User: My target is an IPExxxVDY family protein from Flavobacteriales: MGAAKLTLELDYDYDFYLLGIRSDLADYRLVYFLNRDLEVRMKRSERDLLLEGLKGAAPTQYTYFEHEEADMDRDWFLASNRGSQLLPSADEGLFSGQEESYRTEYLLPELKTFDYLLVVHGLLGGHQEERLQTLVRNVPGVLAIKNVDPEQLKHRDHLLFLDQ
My starting design is an 88-residue minibinder: MKKKRYFPSEEELDRFEEELAAMAFELERLRAQDPDDEILDRLLKRLFKIRDLVVQGAGGKEEIERLIEMLRRDIEEYEEEYRRRRRR

Structure prediction before any mutation:
């Protein structure tokens, strides 16, 4: 009964829309403007996005906001491109002179000059994409935007938001 | 969506953010002293809920102001009770 589930060679769907946003605004202020101008209702997710670190490093946490637009079959996300993890001290004793610091990790290192990532899963037509870019560029405090084709990114898997 | 969504003016938003940030700073300071206090956790959750209402345009101005005032008062009452318990 039910059709056998067809597994394609690529198990992922990367047809989401991605816009990098450069802005000095705090995330909650940016979301306020986006909700107002894009007429969506993003709110902070209850849990941060976690990416496992390499070789035993602590996971990196990234805040994000989300809104499900069920009647249009779309999901909206605004994620911070910067997370944090504590780097272990490399030295014993006092001889290094190096200070311990938190290291900034990027959700998409390919877009490290952008502070936020606006992601839309679901269908956006070409006119809707153009309108979205115009509205976001005009948000007070947004300094630059960049539309990026997710298929060209090494770390595009970070923006699937599947199990969060 | 069809209802009257209230989005604060920039001046109103600055005022709300200043008040909420001050309360968040105070609550985190108190939590550092008593990390397992469930009352502090509930106060912080209320603060984040107010922030969500503001950014979503989901609360009216008077409702947001009332929630902020109630939260401020409850934080002050917690601090007074905390000092009373720690006196001596």
């Amino acid at each position: 009964m039910g059709a056998a589930k067809l597994t394609l060679e690529l198990d992922y769907d990367y047809d989401f829309y991605l816009l990098g946003i450069r802005s000095d605004l705090a995330d909650y202020r940016l979301v306020y403007f986006l909700n107002r101008d894009l007429e969506v209702r993003m709110k902070r997710s209850e849990r941060d996005l976690l990416l496992e670190g390499l070789k035993g490093a602590a996971p990196t946490q990234y805040t994000y906001f989300e809104h499900e637009e069920a009647d249009m079959d779309r999901d909206w996300f605004l994620a911070s491109n910067r997370g944090s993890q504590l780097l272990p001290s490399a030295d014993e004793g006092l001889f290094s002179g190096q200070e311990e610091s938190y290291r900034t990790e990027y959700l998409l290192p390919e877009l490290k000059t952008f502070d936020y990532l606006l992601v839309v899963h679901g269908l956006l037509g070409g006119h809707q994409e153009e309108r979205l870019q115009t509205l976001v560029r005009n948000v007070p405090g947004v300094l630059a935007i960049k539309n990026v084709d997710p298929e060209q990114l090494k770390h595009r898997d970070h923006l699937l938001f599947l199990d969060q | 969506m069809k209802k009257k969504r209230y989005f604060p003016s920039e001046e109103e938003l600055d005022r709300f953010e200043e008040e909420l940030a001050a309360m968040a700073f105070e609550l985190e300071r108190l939590r550092a002293q008593d990390p397992d206090d469930e009352i502090l956790d509930r106060l912080l959750k209320r603060l984040f809920k107010i922030r969500d209402l503001v950014v979503q345009g989901a609360g009216g101005k008077e409702e947001i102001e009332r929630l902020i005032e109630m939260l401020r008062r409850d934080i002050e009452e917690y601090e007074e009770e905390y000092r009373r318990r720690r006196r001596r």
How does it sit on the target?

Advisor: The binder's opening loop and first two helices cover a target helix and the loop after it. Binder Phe7, Pro8, Leu13 and Val55 gather around target Tyr32, while binder Asp14 and Glu17 form salt bridges with target Arg29. Binder Arg5, Gln56 and Asp52 hydrogen-bond to the target loop's backbone at Val40, Arg41 and Arg44, respectively. All structures and outcomes here are computed predictions, with no binding measurements behind them.

User: What does the first trial, Met1Ile, do?

Advisor: It is predicted to diminish binding, so the starting design remains the current lead. Neither residue at the binder's tip touches the target steadily, leaving the loss unexplained.

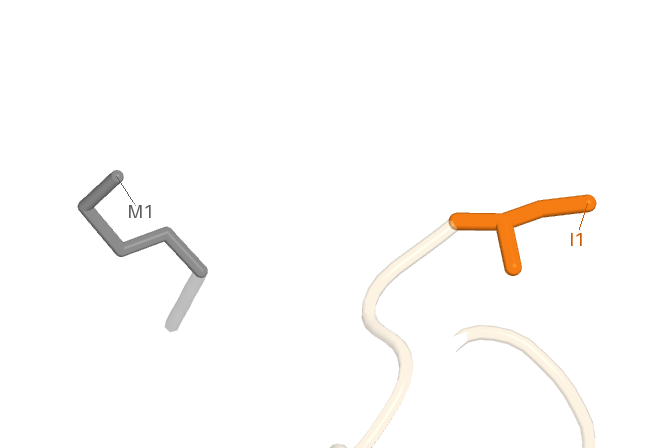
Met1Ile, with the old binder overlaid on the new pose: old side chain gray, new orange, and no target residue (blue elsewhere) near enough to draw. Each close-up shows one of several predicted models, with close polar atoms joined by dashes; the text counts only contacts that most of the models share.

User: And Asp14Glu, in helix 1?

Advisor: This mutation is predicted to destabilize the complex and is dropped. Aspartate forms a salt bridge with target Arg29, whereas glutamate only grazes it. The charge is unchanged, so the extra carbon probably misplaces the carboxylate.

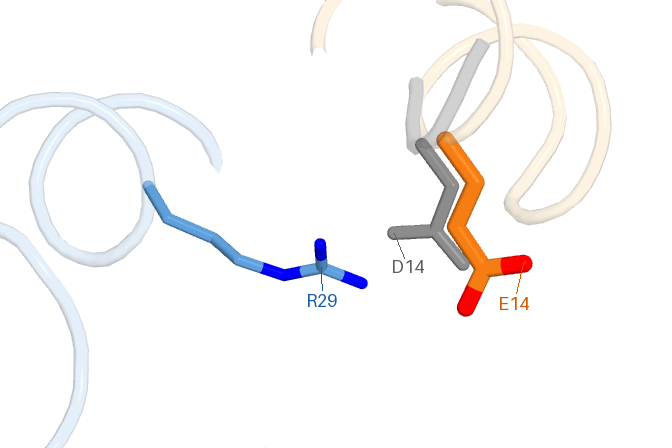
Asp14Glu beside target Arg29.

User: What about Ala58Asp, in the loop after helix 2?

Advisor: Ala58Asp is predicted to boost binding and joins the current lead. Alanine has no lasting target contact, but aspartate makes a salt bridge with target Arg41, a likely source of the gain.

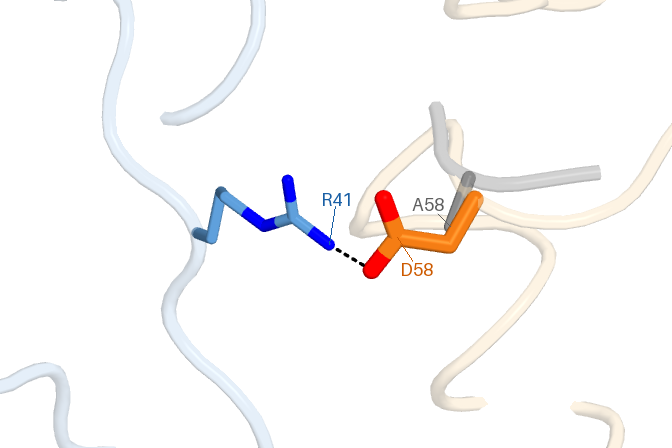
Ala58Asp with target Arg41.

User: How does Phe48His, in helix 2, fare?

Advisor: Predicted binding is about the same, so Phe48 stays. Packing against target Arg44 gives way to a hydrogen bond with it, apparently an even trade.

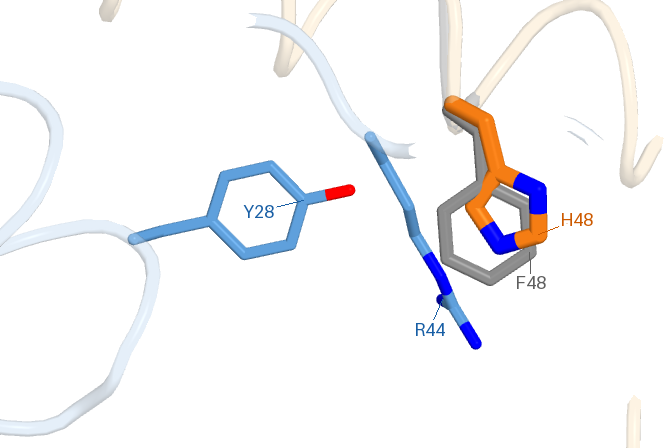
Phe48His with target Tyr28 and Arg44.

User: And Pro8Val, in the opening loop?

Advisor: Predicted stability hardly moves, and proline is retained. Both residues hydrogen-bond to target Tyr32 through their backbone, which needs no proline ring. Elsewhere, binder Glu17 gains packing against target Tyr28, while binder Arg51 approaches the similarly charged target Arg44.

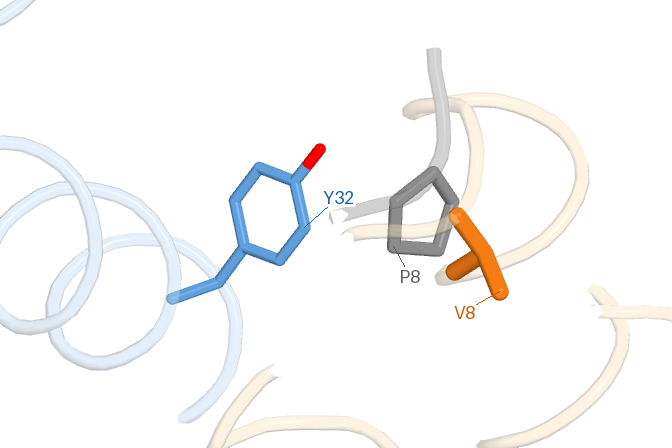
Pro8Val beside target Tyr32.

User: What happens with Pro8Gly and Val55Ser together?

Advisor: The pair is predicted to destabilize the complex severely and is discarded. In the current lead, Pro8 bonds to target Tyr32, and Val55 in helix 2 nestles against target Tyr28, Val31 and Tyr32. The variant cannot be placed reliably. Glycine may loosen the loop, and polar serine may suit that hydrophobic patch poorly, but their effects cannot be separated.

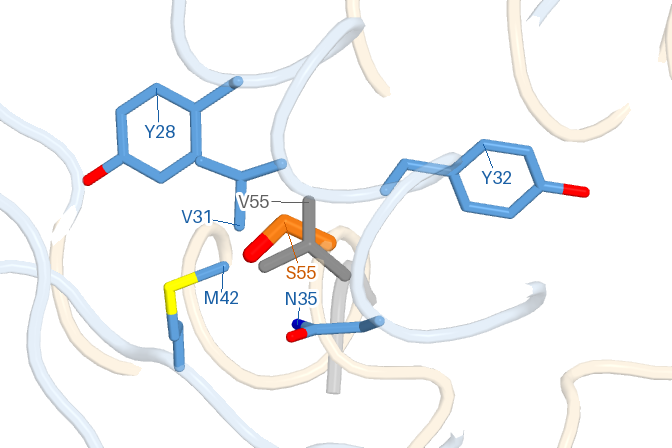
Val55Ser, overlaid on the earlier pose, with target Tyr28, Val31, Tyr32, Asn35 and Met42.

User: And Gln56Met with Asp58Glu?

Advisor: Together they are predicted to diminish binding, so neither is kept. Methionine still lies against target Arg41 and Lys43 but loses glutamine's hydrogen bond to the Arg41 backbone. Glutamate preserves the salt bridge to Arg41 on a longer, more flexible arm. Either mutation could be responsible.

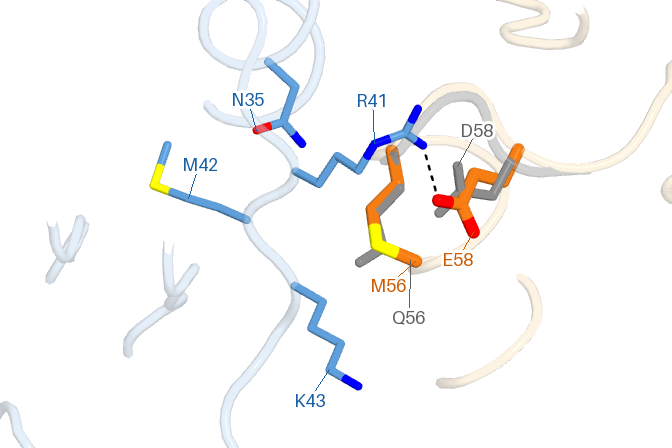
Gln56Met and Asp58Glu with target Asn35, Arg41, Met42 and Lys43.

User: What does Ala32Ser do in the binder's first helix?

Advisor: It leaves predicted binding essentially unchanged and is not adopted. Neither side chain makes a steady contact with the target.

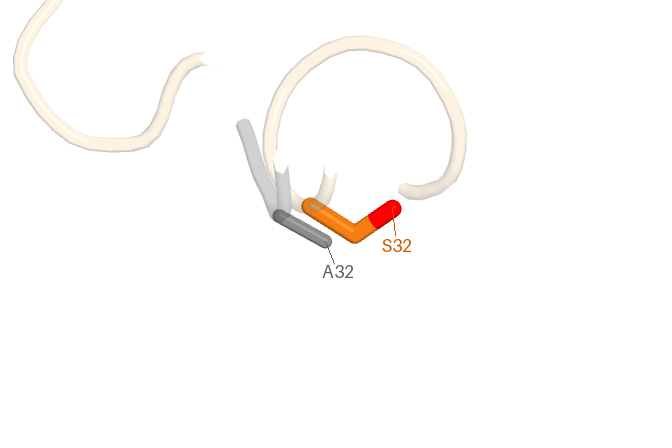
Binder Ala32Ser, with no target residue close enough to show.

User: How about Pro8Tyr with Gln56Lys?

Advisor: This combination is predicted to diminish binding sharply, and the current lead stands. Pro8 and Gln56 hydrogen-bond to target Tyr32 and Arg41, respectively, but the variant has no dependable pose. Tyrosine might crowd the loop, or lysine might be repelled by target Arg41 and Lys43.

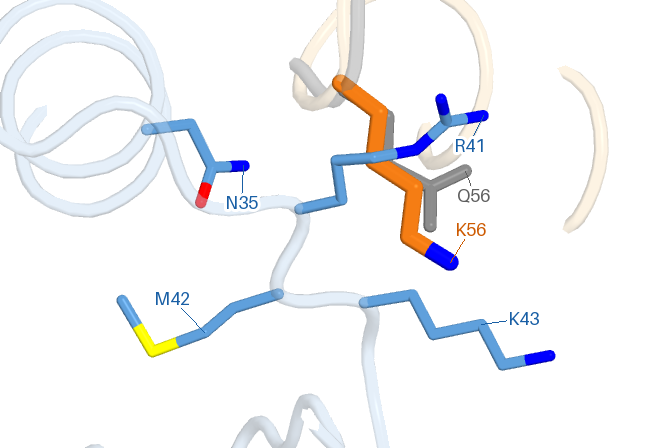
Gln56Lys, overlaid on the earlier pose, with target Asn35, Arg41, Met42 and Lys43.

User: And Phe7Trp, in the opening loop?

Advisor: Tryptophan is predicted to destabilize the complex, so Phe7 stays. Both rings rest against target Tyr32, Asn35 and Arg36. The contacts don't explain the difference, though the larger ring may fit less comfortably.

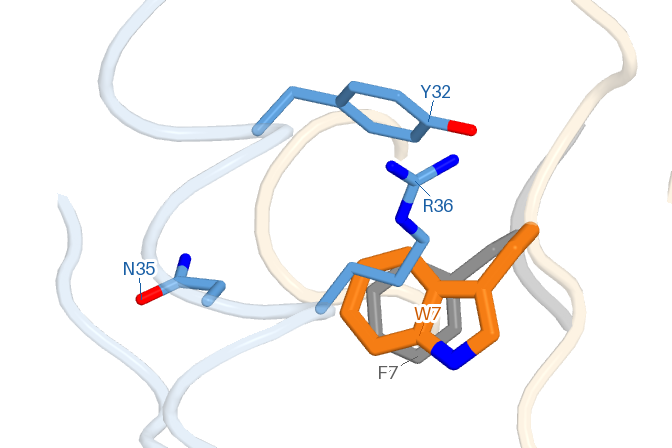
Phe7Trp with target Tyr32, Asn35 and Arg36.

User: What about Phe7Glu?

Advisor: It is predicted to destabilize the complex greatly and is rejected. Phenylalanine covers target Tyr32, Asn35 and Arg36, whereas with glutamate the binder's placement becomes uncertain. An acid could in principle pair with Arg36, but this spot seems to need nonpolar packing.

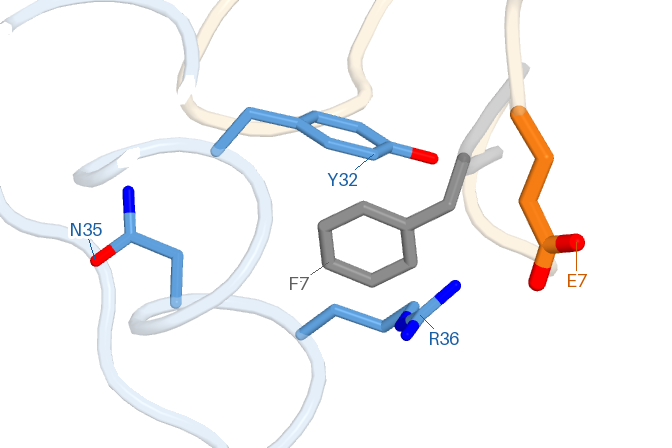
Phe7Glu, overlaid on the earlier pose, with target Tyr32, Asn35 and Arg36.

User: What do Val55Ala and Gln56Thr do together?

Advisor: They are predicted to stabilize the complex, and both enter the current lead. Ala55 keeps the packing against target Tyr32 and the backbone hydrogen bond to target Asn35, but gives up Tyr28 and Val31. Thr56 still touches target Arg41, without the hydrogen bond or the Lys43 contact.

Meanwhile, target Tyr28 gains packing from binder Phe48 and a hydrogen bond from binder Asp52, and binder Phe7 loses touch with target Asn35. Smaller side chains may let helix 2 settle differently, though neither mutation can be credited alone.

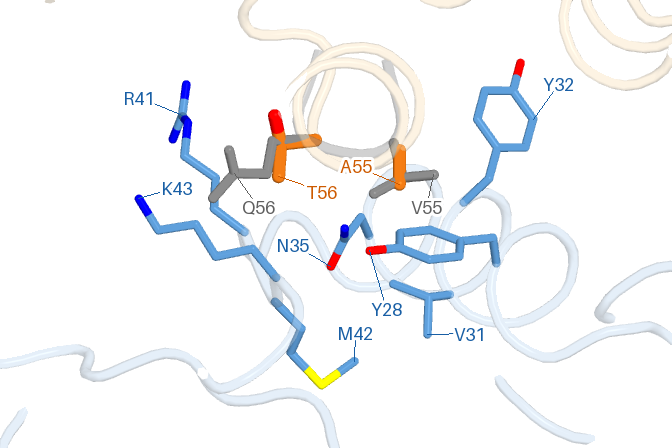
Val55Ala and Gln56Thr with target Tyr28, Val31, Tyr32, Asn35, Arg41, Met42 and Lys43.

User: And Arg5Tyr, in the opening loop?

Advisor: That mutation is predicted to diminish binding, so Arg5 remains. Tyrosine keeps the packing against target Arg41, hydrogen-bonds to it and removes a close pairing of positive charges. However, arginine's bond to the backbone of target Val40 is lost, and it may be worth more.

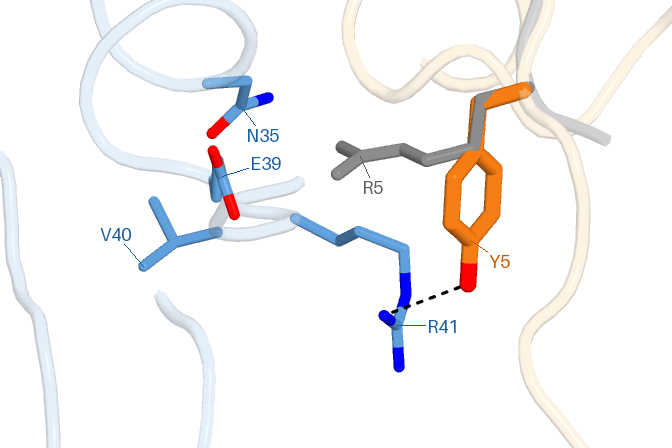
Arg5Tyr with target Asn35, Glu39, Val40 and Arg41.

User: What about Phe7Trp combined with Asp52Arg?

Advisor: These are predicted to diminish binding drastically and are set aside. Phe7 touches target Tyr32 and Arg36, while Asp52 bonds to target Tyr28 and the Arg44 backbone and lies against Lys43. No reliable pose emerges for the variant. Phe7Trp alone costs less on an earlier lead, suggesting that arginine adds harm beside the target's basic loop.

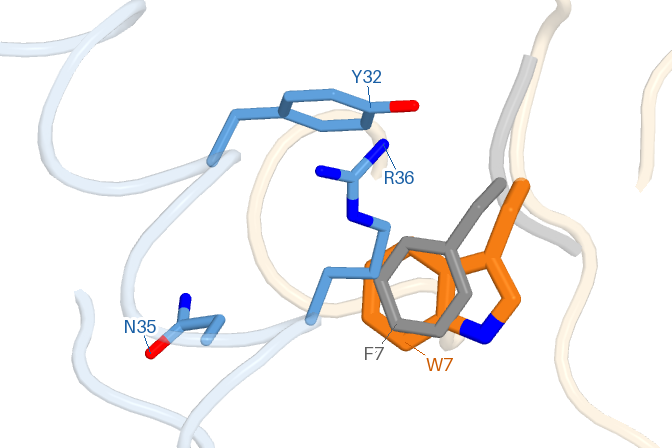
Phe7Trp, overlaid on the earlier pose, with target Tyr32, Asn35 and Arg36.

User: How does Glu10Lys, in helix 1, turn out?

Advisor: Predicted binding holds about level, and the current lead is unchanged. Glutamate only brushes target Phe33 and lysine has no steady partner, so there seems little to lose. Elsewhere, binder Thr56 picks up contact with target Lys43.

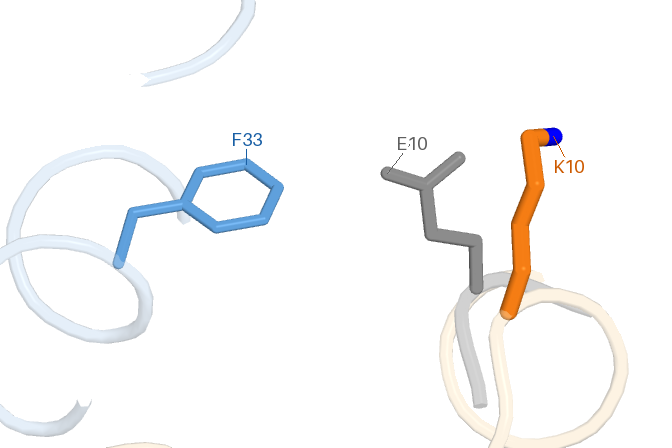
Glu10Lys with target Phe33.

User: And Asp14Lys?

Advisor: This charge reversal is predicted to destabilize the complex and is not kept. The salt bridge to target Arg29 disappears, and lysine finds no lasting contact. Together with Asp14Glu, this suggests that both charge and length matter here.

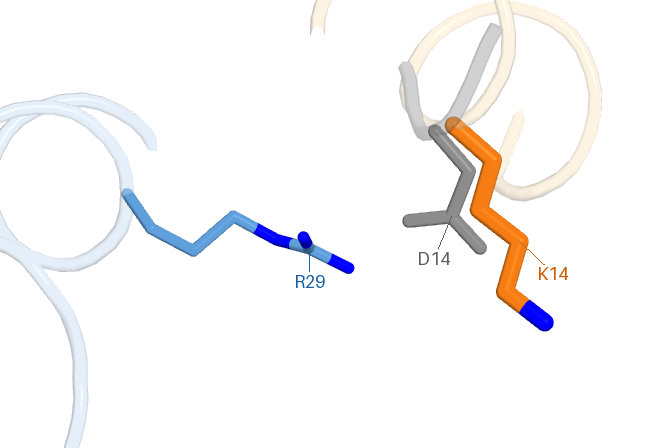
Asp14Lys with target Arg29.

User: What does Glu10Leu do?

Advisor: Leucine is predicted to boost binding and is carried forward. It packs against target Phe33, which glutamate hardly reaches, and binder Phe7 regains contact with target Asn35. A hydrophobic side chain probably suits the Phe33 ring better than either charged one.

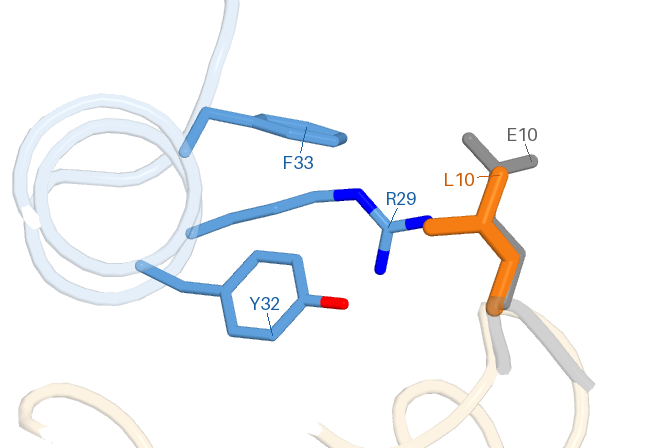
Glu10Leu with target Arg29, Tyr32 and Phe33.

User: Which design is best overall?

Advisor: The one carrying Glu10Leu, Val55Ala, Gln56Thr and Ala58Asp, which together are predicted to stabilize the complex greatly relative to the start.
Its sequence is: MKKKRYFPSLEELDRFEEELAAMAFELERLRAQDPDDEILDRLLKRLFKIRDLVATGDGGKEEIERLIEMLRRDIEEYEEEYRRRRRR

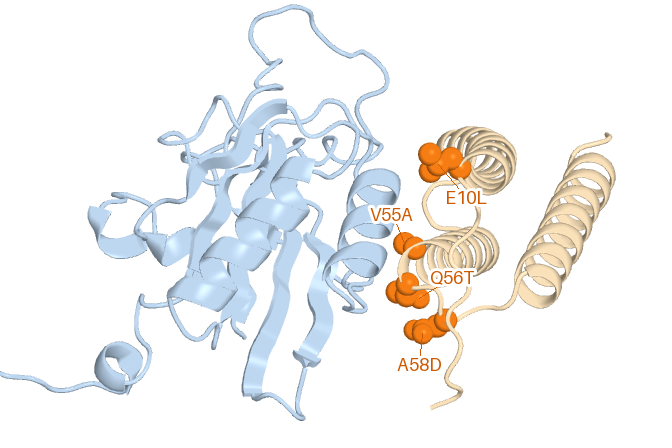
The final complex, with the target pale blue, the binder pale orange and side chains that differ from the start as orange spheres.

User: What does this target want from a binder?

Advisor: The predictions favor nonpolar packing over the target's aromatic residues, flanked by acids facing its arginines. Binder Phe7, Pro8 and Leu13 cover target Tyr32, Leu10 meets target Phe33, and Phe48 and Arg51 lie against target Tyr28. Small residues at binder positions 55 and 56, alanine and threonine, are favored as a pair.

Around that center, binder Asp14 and Glu17 pair with target Arg29, and Asp58 with target Arg41. Binder Arg5 and Asp52 hold the target loop's backbone through hydrogen bonds.

The predictions disfavor a larger ring or an acid at binder position 7, a longer or positive side chain at 14, and tyrosine at 5. Positive charge at 52 or 56, and glycine at 8 with serine at 55, also look best avoided, though that evidence comes only from paired mutations.